# Fitting a minibinder to an ATP-binding protein from Rhodospirillales

The site on this ATP-binding protein from Rhodospirillales posed a problem of mixed chemistry. Its helices and loops presented hydrophobic side chains close to acids, bases and exposed backbone groups. A partner had to cover the nonpolar surface without stranding polar atoms or bringing like charges together.

Target sequence: MVPSPTRVAALQGLGVPADRLDRLSAALRLPPRRPGSPAGEEFGASVLLLVGDAAAVEAPEFWQRPYGAWIEIAGLSDARIVEAAHRAARADLFACVTTVTANRLHLAGRILTGLAALHPMPEAQRDDMELALHEAISNAVVHGNLQVEGMKGLSVEALERFSHDLAARMADPTFADRRIEVAAWLESACAVVEVADEGTGFARPERIDYGASGRGLDLIAAIVEELQLLDGGRRIRMRFPL

Starting binder, with two helices in 66 residues: SDSRFSRAEALFILRFFYGEAKKYERMLEIFGPNGDLSDDEVKDLKKFLDRLADFIDKRLRELINQ

Folding the sequences together gives this model.
């Protein structure tokens, strides 16, 4: 796989203190977005939005051109933000957000809306890609960042226990501050989408919990042209024919 | 401490399971007719969706009544 050239042309903050934004602008060598001079006029060029106000980023205008990268900054050092921004520069679309924010946004839908704007596609194809991306993100949330076992069966008791485990992990900053990264880019005949988490990785098949939830990766494999588990299972790469 | 979940936790759980319900509905639509799911898997998934719908409804009512 060959990453695209640097595509981010400007930086904007949403709920980011001005002095911090200035330092990050300097460190990244990205000019601040200027009024009347829209960044992203070139194909593949975009604005990187640094998100300090995670609730405000739900507004639809932040998920269309010229935005192509979103990094939630709460709990991240400037160094980690710079590292994420460098990864963002190698993708056509890039999001790095907490589990809470990914869930609030329905991130799979947001990324697919952006991808469809770059490469129009039939609605049925978009829906299939969104399903696959949602499953990959759900896996990264539950098994990756939060390190919660999947449901053991389909009973009300299993739902209650699973809910308690999710809530307990979300209350612990060690897990709650971990990022979900989604990167997408176009190749000549396909779209590539990667989902990465900050967990301990996929060491064994987690599909031993019985029921439909245990079929997630198998069902994704039926939709995508290629599916790879990378970085010890902390990264899932999906290739979709266009 | 008297509540099982804070309001923020309850909202996260509700939204998470709503997304999961939509996902499983789509899986049935796509993979049920194709035979990618066995008859038993389809049956189990439909039963799970009914339970999940009831669970979501319960959580929503609890959130409204806080």
């Amino acid at each position: 796989m060959v990453p695209s050239p640097t595509r981010v042309a400007a930086l904007q903050g949403l709920g980011v203190p001005a002095d911090r934004l200035d330092r990050l602008s300097a460190a990244l060598r990205l000019p601040p977005r200027r009024p009347g001079s829209p960044a992203g006029e070139e194909f593949g060029a975009s604005v990187l939005l640094l998100v300090g106000d995670a609730a405000a980023v739900e507004a639809p205008e932040f998920w269309q051109r010229p935005y192509g990268a979103w990094i939630e900054i709460a709990g991240l050092s400037d160094a980690r933000i710079v590292e994420a921004a460098h990864r963002a520069a190698r993708a056509d679309l890039f999001a790095c957000v907490t589990t809470v924010t990914a869930n609030r946004l329905h991130l799979a839908g947001r990324i697919l809306t952006g991808l469809a704007a770059l490469h129009p596609m039939p609605e049925a194809q978009r829906d299939d890609m969104e399903l696959a991306l949602h499953e990959a993100i759900s896996n990264a949330v539950v098994h990756g960042n939060l390190q919660v076992e999947g449901m053991k069966g389909l009973s009300v008791e299993a739902l209650e226990r699973f809910s308690h485990d999710l809530a307990a992990r979300m209350a612990d900053p060690t897990f709650a501050d971990r990022r979900i990264e989604v990167a997408a880019w176009l190749e000549s005949a396909c779209a590539v989408v990667e989902v990465a988490d900050e967990g301990t990785g996929f060491a064994r098949p987690e599909r031993i919990d019985y029921g439909a939830s245990g079929r997630g990766l198998d069902l994704i494999a039926a939709i995508v042209e290629e599916l790879q588990l990378l970085d010890g299972g902390r990264r899932i790469r999906m290739r979709f024919p266009l | 401490s008297d509540s099982r979940f804070s309001r923020a936790e309850a909202l996260f759980i509700l939204r998470f399971f709503y997304g999961e319900a939509k996902k499983y509905e789509r899986m049935l639509e796509i993979f049920g007719p194709n035979g990618d799911l066995s008859d038993d898997e389809v049956k189990d998934l439909k039963k799970f969706l009914d339970r999940l719908a009831d669970f979501i409804d319960k959580r929503l009512r609890e959130l409204i009544n806080q």

All structures were computed, and every outcome was a prediction drawn from the modelled interface, not a measurement. Each variant was built on the running best and compared with it. Edits were made only in the binder, and residues numbered 99 or higher belong to the target.

## 1. Y24M/L37D

Y24, in the binder's first helix, rested against target S213, and L37, in the connecting loop, touched L219. The variant ranked far lower. No reliable binding arrangement emerged, so its contacts could not be read. Removing a ring and placing a carboxylate beside leucine could each have been costly.

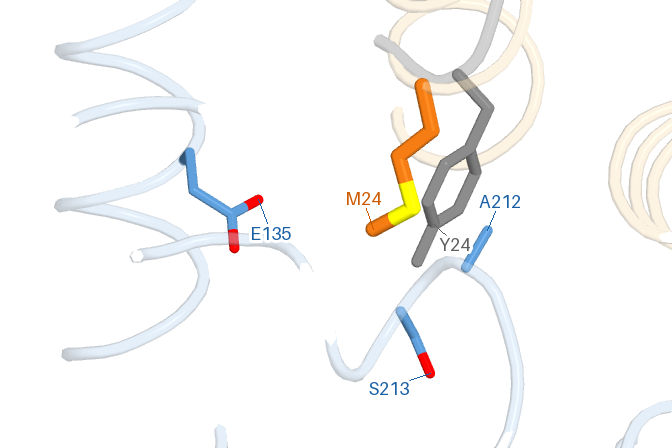
Y24M laid onto the earlier pose, with the old side chain gray, the new one orange and target E135, A212 and S213 blue. These views use one predicted model apiece and draw its polar contacts as dashes; some don't hold up in repeat predictions, and the text doesn't count them.

## 2. E9Q/R51L

E9, in the first helix, lay against target A167. R51, in the second, touched L154 and hydrogen-bonded to its backbone. Together the edits brought a predicted gain, and both entered the running best.

Q9 kept the contact with A167 and added a hydrogen bond to its backbone, which an amide can donate but a carboxylate cannot. L51 traded its predecessor's hydrogen bond for packing against L154 and S155. Either change could have helped.

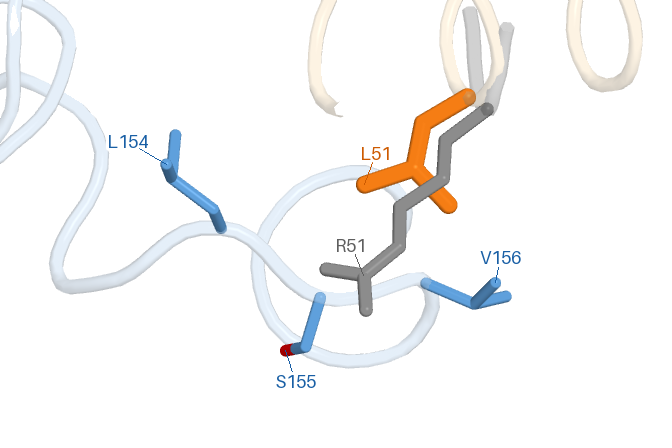
R51L beside target L154, S155 and V156.

## 3. F5S/E20H

F5, ahead of the first helix, covered target S163, H164 and A167, while E20 hydrogen-bonded to H134 and S138. A large predicted loss followed. Neither new residue held a lasting contact, the binder moved, and Q9 left A167. The pair had removed both an aromatic cover and a polar anchor, and their costs could not be separated.

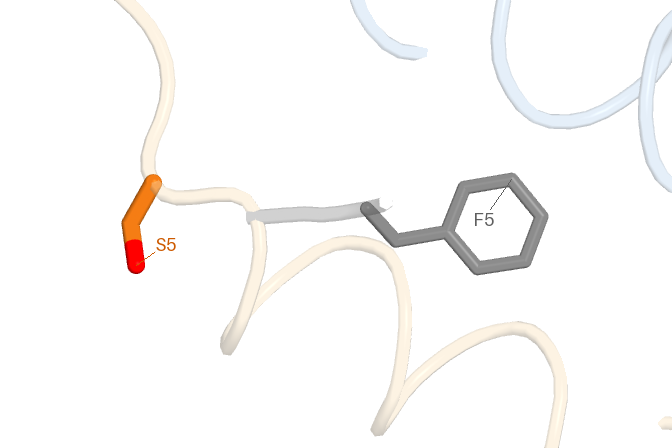
F5S, with the old binder laid onto the new pose and no target residue near enough to draw.

## 4. F31Y

F31, late in the first helix, touched target L219 and A222. The ranking was essentially unchanged, and the edit was not kept. Y31 still met L219, though no longer A222. The added hydroxyl was apparently tolerated but found no hydrogen-bond partner on the target.

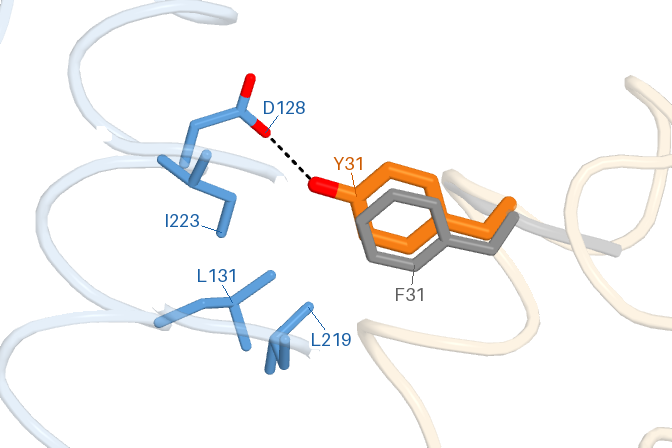
F31Y near target D128, L131, L219 and I223, with the old binder laid onto the new pose.

## 5. R15N

R15, in the first helix, lay against target R104, bringing positive charges together. The variant ranked about level with the running best, which stayed in place. N15 escaped the like-charge pairing and hydrogen-bonded to H106, but D44 and L51 lost touch with L154. These changes may have cancelled, or the repulsion may have been mild.

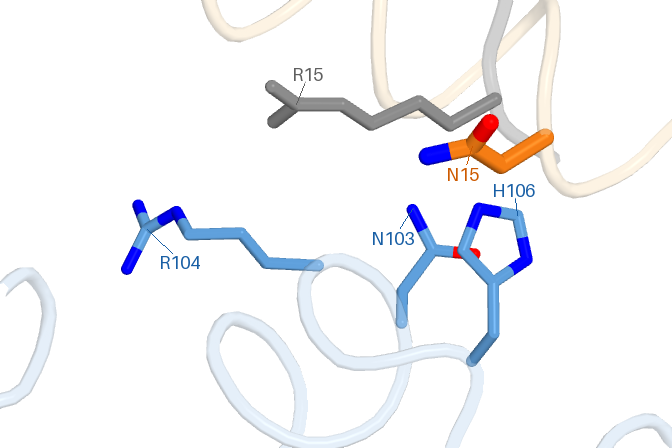
R15N with target N103, R104 and H106.

## 6. E41R/L52F

In the second helix, E41 formed a salt bridge with target R215 and L52 touched L159. This pair ranked far lower. R41 put a positive charge beside R215, while F52 kept L159 and also reached M151. Turning attraction into repulsion was the likelier cause, although crowding by the larger ring could not be excluded.

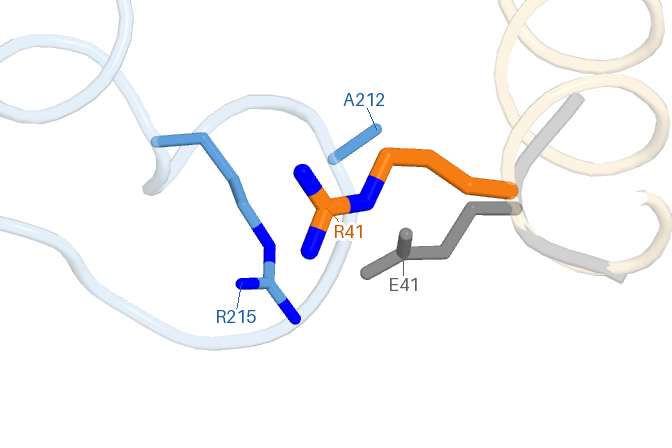
E41R near target A212 and R215.

## 7. M27Y

M27, in the first helix, leaned on target L219. Tyrosine produced no appreciable predicted change and was not retained. Y27 lay along R215 and hydrogen-bonded to it as the binder repositioned, with F12 exchanging V100 for V141 and L146. The new interactions seemed only to replace those given up.

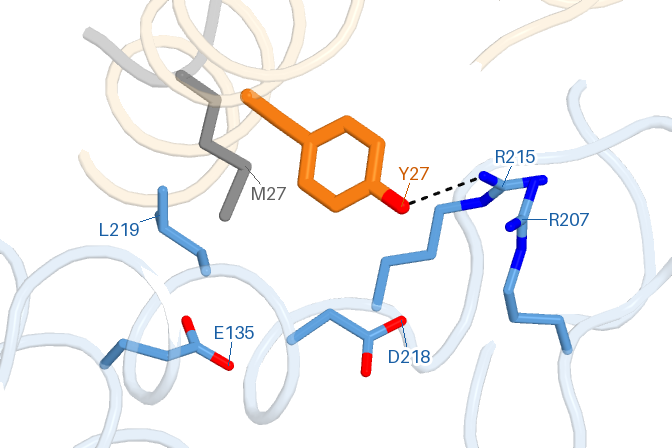
M27Y among target E135, R207, R215, D218 and L219.

## 8. F16Y/L52P

F16, midway along the first helix, sat against target V142, F162 and L166, and its backbone hydrogen-bonded to N103. L52 touched L159. The predicted loss was large.

Y16 retained V142 and F162, but P52 made no consistent contact, and in the altered pose E20 lost its bonds to H134 and S138. Proline lacks the amide hydrogen that a helix needs, so it may have distorted the second helix. The tyrosine could also have contributed.

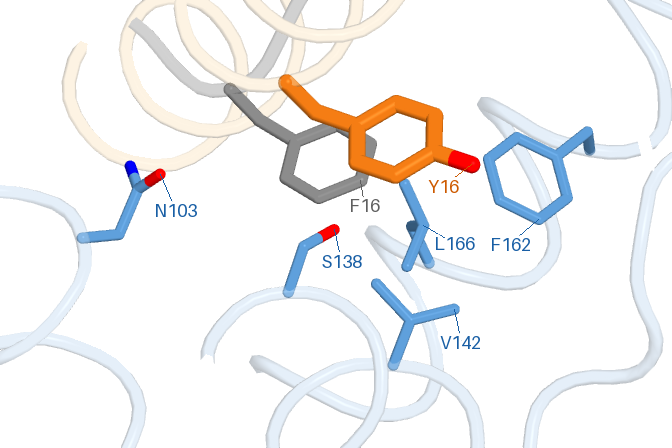
F16Y with target N103, S138, V142, F162 and L166.

## 9. F16S

Here only F16 changed, the residue whose ring met target V142, F162 and L166. The variant ranked lower. S16 hydrogen-bonded to N103 but reached none of those hydrophobic residues, and the binder settled differently. A small polar side chain evidently could not replace the ring's nonpolar surface.

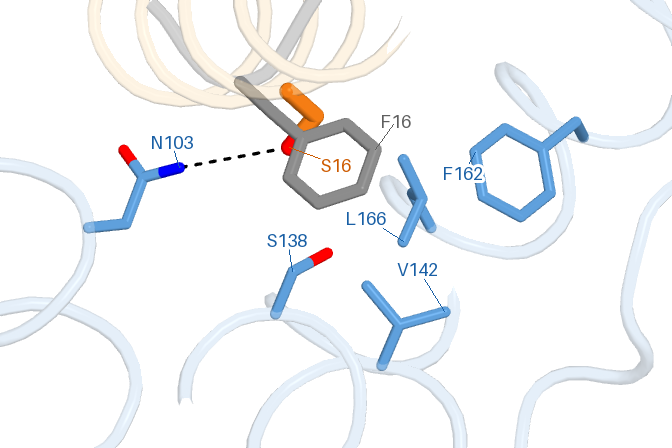
F16S with target N103, S138, V142, F162 and L166.

## 10. D44Q/F48W

D44 and F48, a turn apart in the second helix, both touched target L154, and F48 also met M151. The result was a predicted loss. Q44 stayed on L154, while W48 kept the old partners and added L159 and A212. The contacts did not explain the decline, and broader coverage was no guarantee of a better fit.

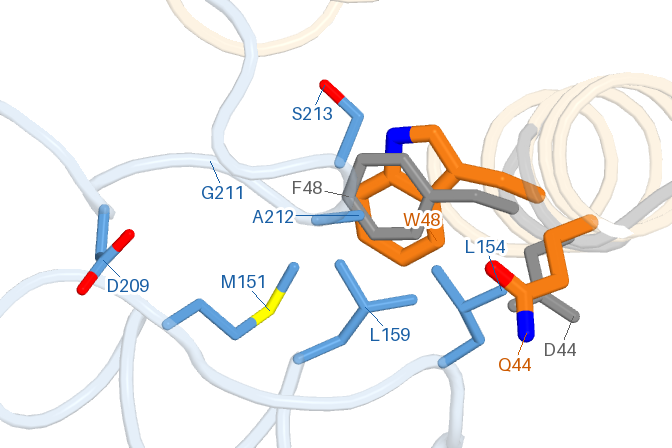
F48W and D44Q near target M151, L154, L159, A212 and S213.

## 11. S3Y/L45T

S3, near the binder's amino terminus, had no regular partner, and L45, in the second helix, only grazed target A212. The variant ranked higher and became the running best, carrying both edits forward.

Y3 lay against H164, and T45 hydrogen-bonded to the backbone of A212. A ring suits the flat face of histidine, and a short hydroxyl side chain suits exposed backbone. Both were plausible contributors, but neither was tested alone.

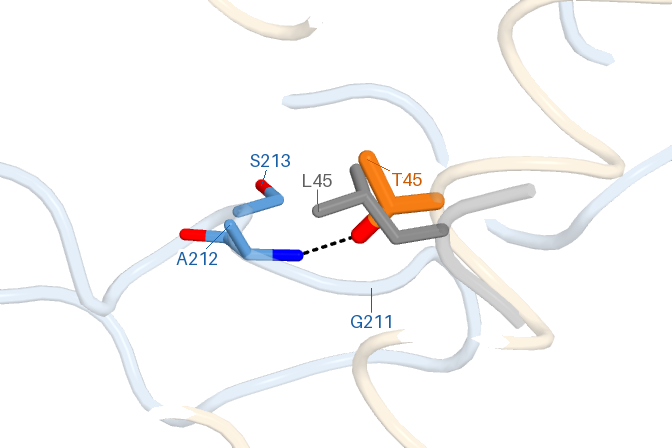
L45T beside target G211, A212 and S213.

## 12. F16N/D44E

F16 now touched target V142 and L166, with its backbone still bonded to N103, and D44 touched L154 and Y210. The ranking fell sharply. N16 merely brushed its surroundings, E44 made only marginal contact with L154, and neighboring F17 lost S163 and L166. Given the serine result, loss of the ring probably mattered, though D44E may have added to the cost.

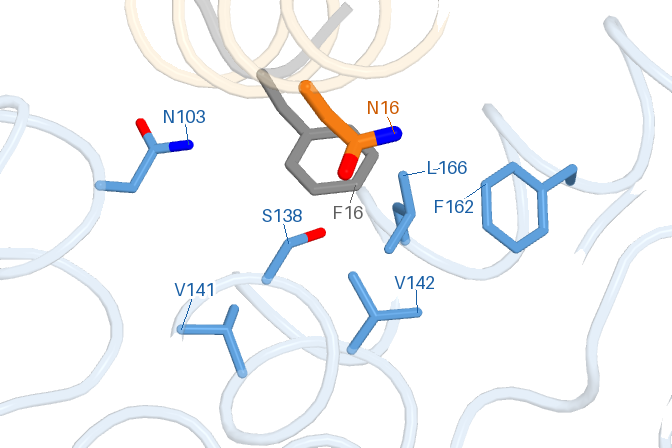
F16N among target N103, S138, V141, V142, F162 and L166.

## 13. E20D/F31Y

E20 hydrogen-bonded to target H134 and S138, while F31 rested on L219 and I223. The combination gave a large predicted loss. D20 lost those bonds and sat near the like-charged E135, and Y31 only skimmed D128, L131 and I223.

Because F31Y alone had been neutral in an earlier background, E20D was the stronger suspect. Aspartate keeps the charge but is one methylene shorter, perhaps too short to reach the same partners.

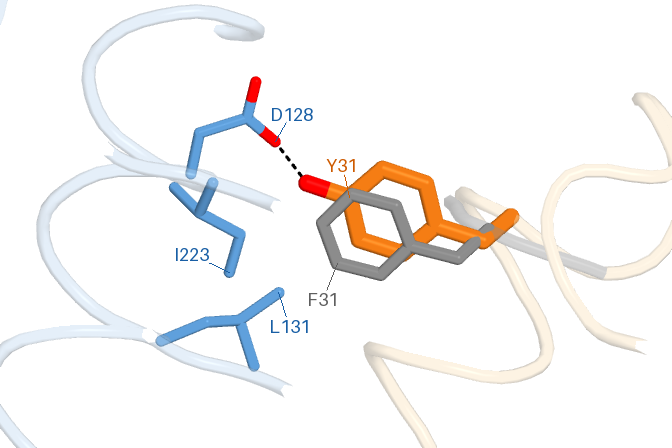
F31Y near target D128, L131 and I223, with the old binder laid onto the new pose.

## 14. M27I

M27 at this stage lay against target L131 and L219. Isoleucine ranked lower. I27 kept L219 but exchanged L131 for R215, and farther along the helix I13 lost L166 and A167. Branching close to the backbone may have fitted less well than the longer reach of methionine or tyrosine.

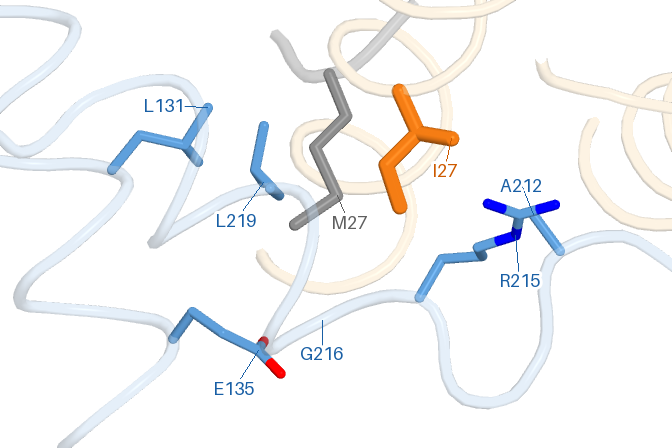
M27I among target L131, E135, A212, R215, G216 and L219.

## 15. F55N

F55, in the second helix, lay across target L159, E160 and S163. This single edit yielded a predicted gain and was adopted into the running best. N55 still touched L159 and now hydrogen-bonded to E160. An amide can donate a hydrogen bond to a carboxylate, which probably suited this charged spot better than a phenyl ring did.

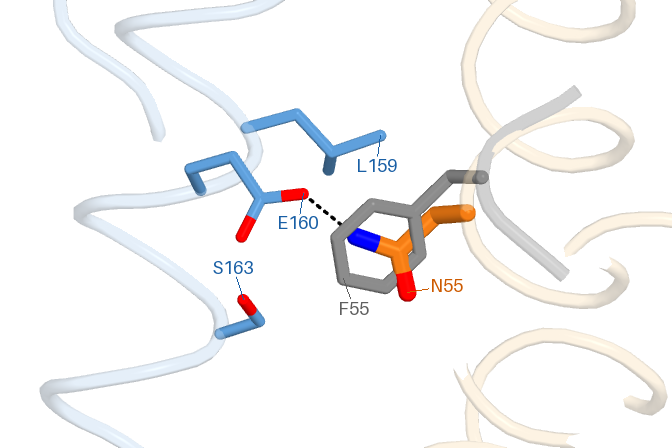
F55N beside target L159, E160 and S163.

## 16. F16Y

F16 still rested against target V142 and L166 and bonded to N103 through its backbone. Tyrosine, now tested alone, ranked lower. Y16 kept the hydrophobic partners and hydrogen-bonded to S138, but the backbone bonds from binder positions 12 and 16 to N103 disappeared. Accommodating the hydroxyl may have nudged the helix out of its preferred seat.

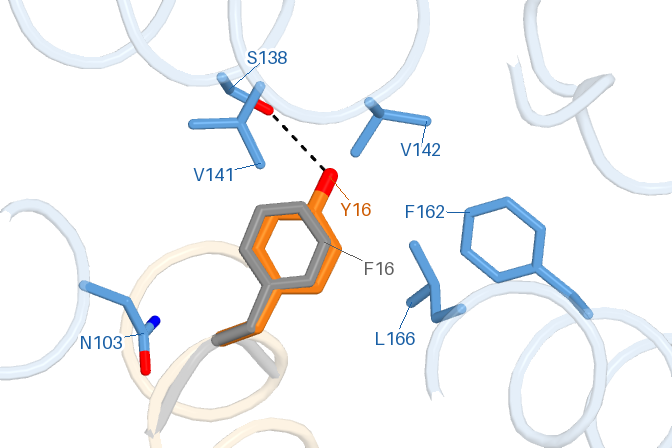
F16Y with target N103, S138, V141, V142, F162 and L166.

## 17. F16Y/N34T

The edit at F16, whose ring met target V142 and L166, was paired with one at N34, a loop residue with no persistent target partner. The variant ranked far lower, and its placement on the target was too uncertain to interpret. Since F16Y alone had cost less, threonine may have added a penalty by disturbing the loop between the helices.

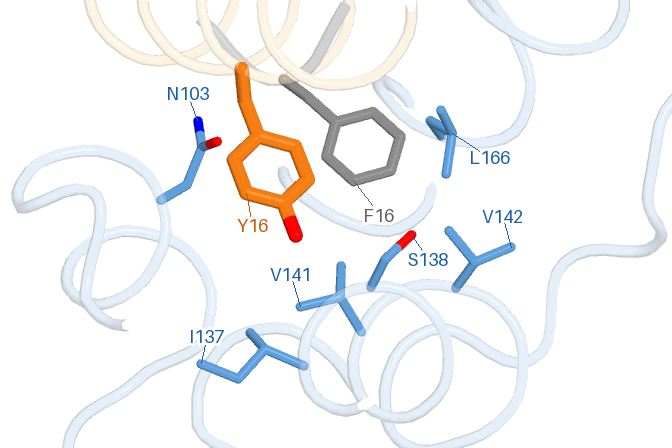
F16Y laid onto the earlier pose, near target N103, I137, S138, V141, V142 and L166.

## 18. K47L/R59Y

In the second helix, K47 touched target L154 and R59 formed a salt bridge with E160. A large predicted loss resulted. L47 remained on L154, but Y59 made only glancing contact with E160 and S163, and N55 lost its hydrogen bond to E160. Weakened pairing with that acid was the likelier explanation, though the edits were not separated.

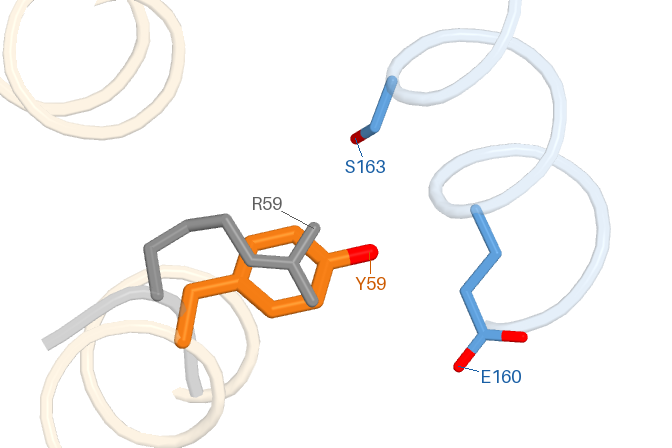
R59Y near target E160 and S163.

## What the target asked of a binder

The best design overall was variant 15, which carried S3Y/E9Q/L45T/R51L/F55N. It ranked far higher than the start, and its interface was predicted with confidence.

Final sequence: SDYRFSRAQALFILRFFYGEAKKYERMLEIFGPNGDLSDDEVKDTKKFLDLLADNIDKRLRELINQ

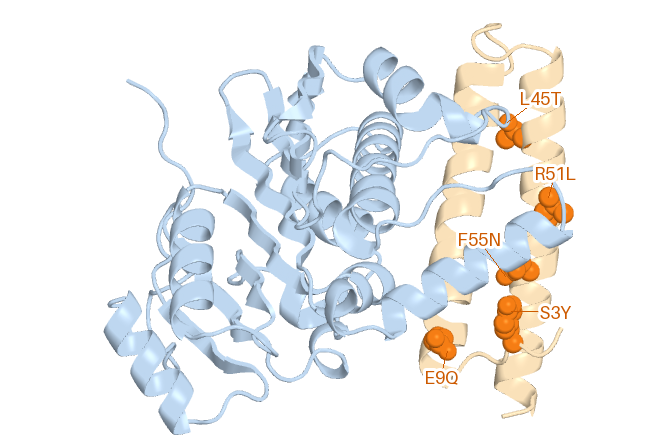
The final complex, with the target pale blue, the binder pale orange and side chains that differ from the start as orange spheres.

The predictions favored a hydrophobic face on the first helix, with binder F12, I13, F16 and F17 covering the region around target V142, F162 and L166. Position 16 did best with phenylalanine, as smaller polar residues and even tyrosine ranked lower. Position 27 accepted methionine or tyrosine more readily than isoleucine, while F31Y and R15N each made little difference alone.

Around that face, the models favored polar groups matched in reach and charge: binder E20 for target H134 and S138, E41 for R215, and N55, K58 and R59 for E160. Of these, only the benefit of N55 was isolated. Paired edits supported Q9 and T45 as backbone partners for target A167 and A212, Y3 against H164, and L51 beside L154.

The changes to avoid, on evidence from paired edits, were shortening E20, reversing the charge at 41, removing the base at 59, putting proline in the second helix, and giving up the packing of F5, Y24 or L37. Extra bulk or an added hydrogen bond did not ensure a predicted gain, particularly when existing contacts were displaced.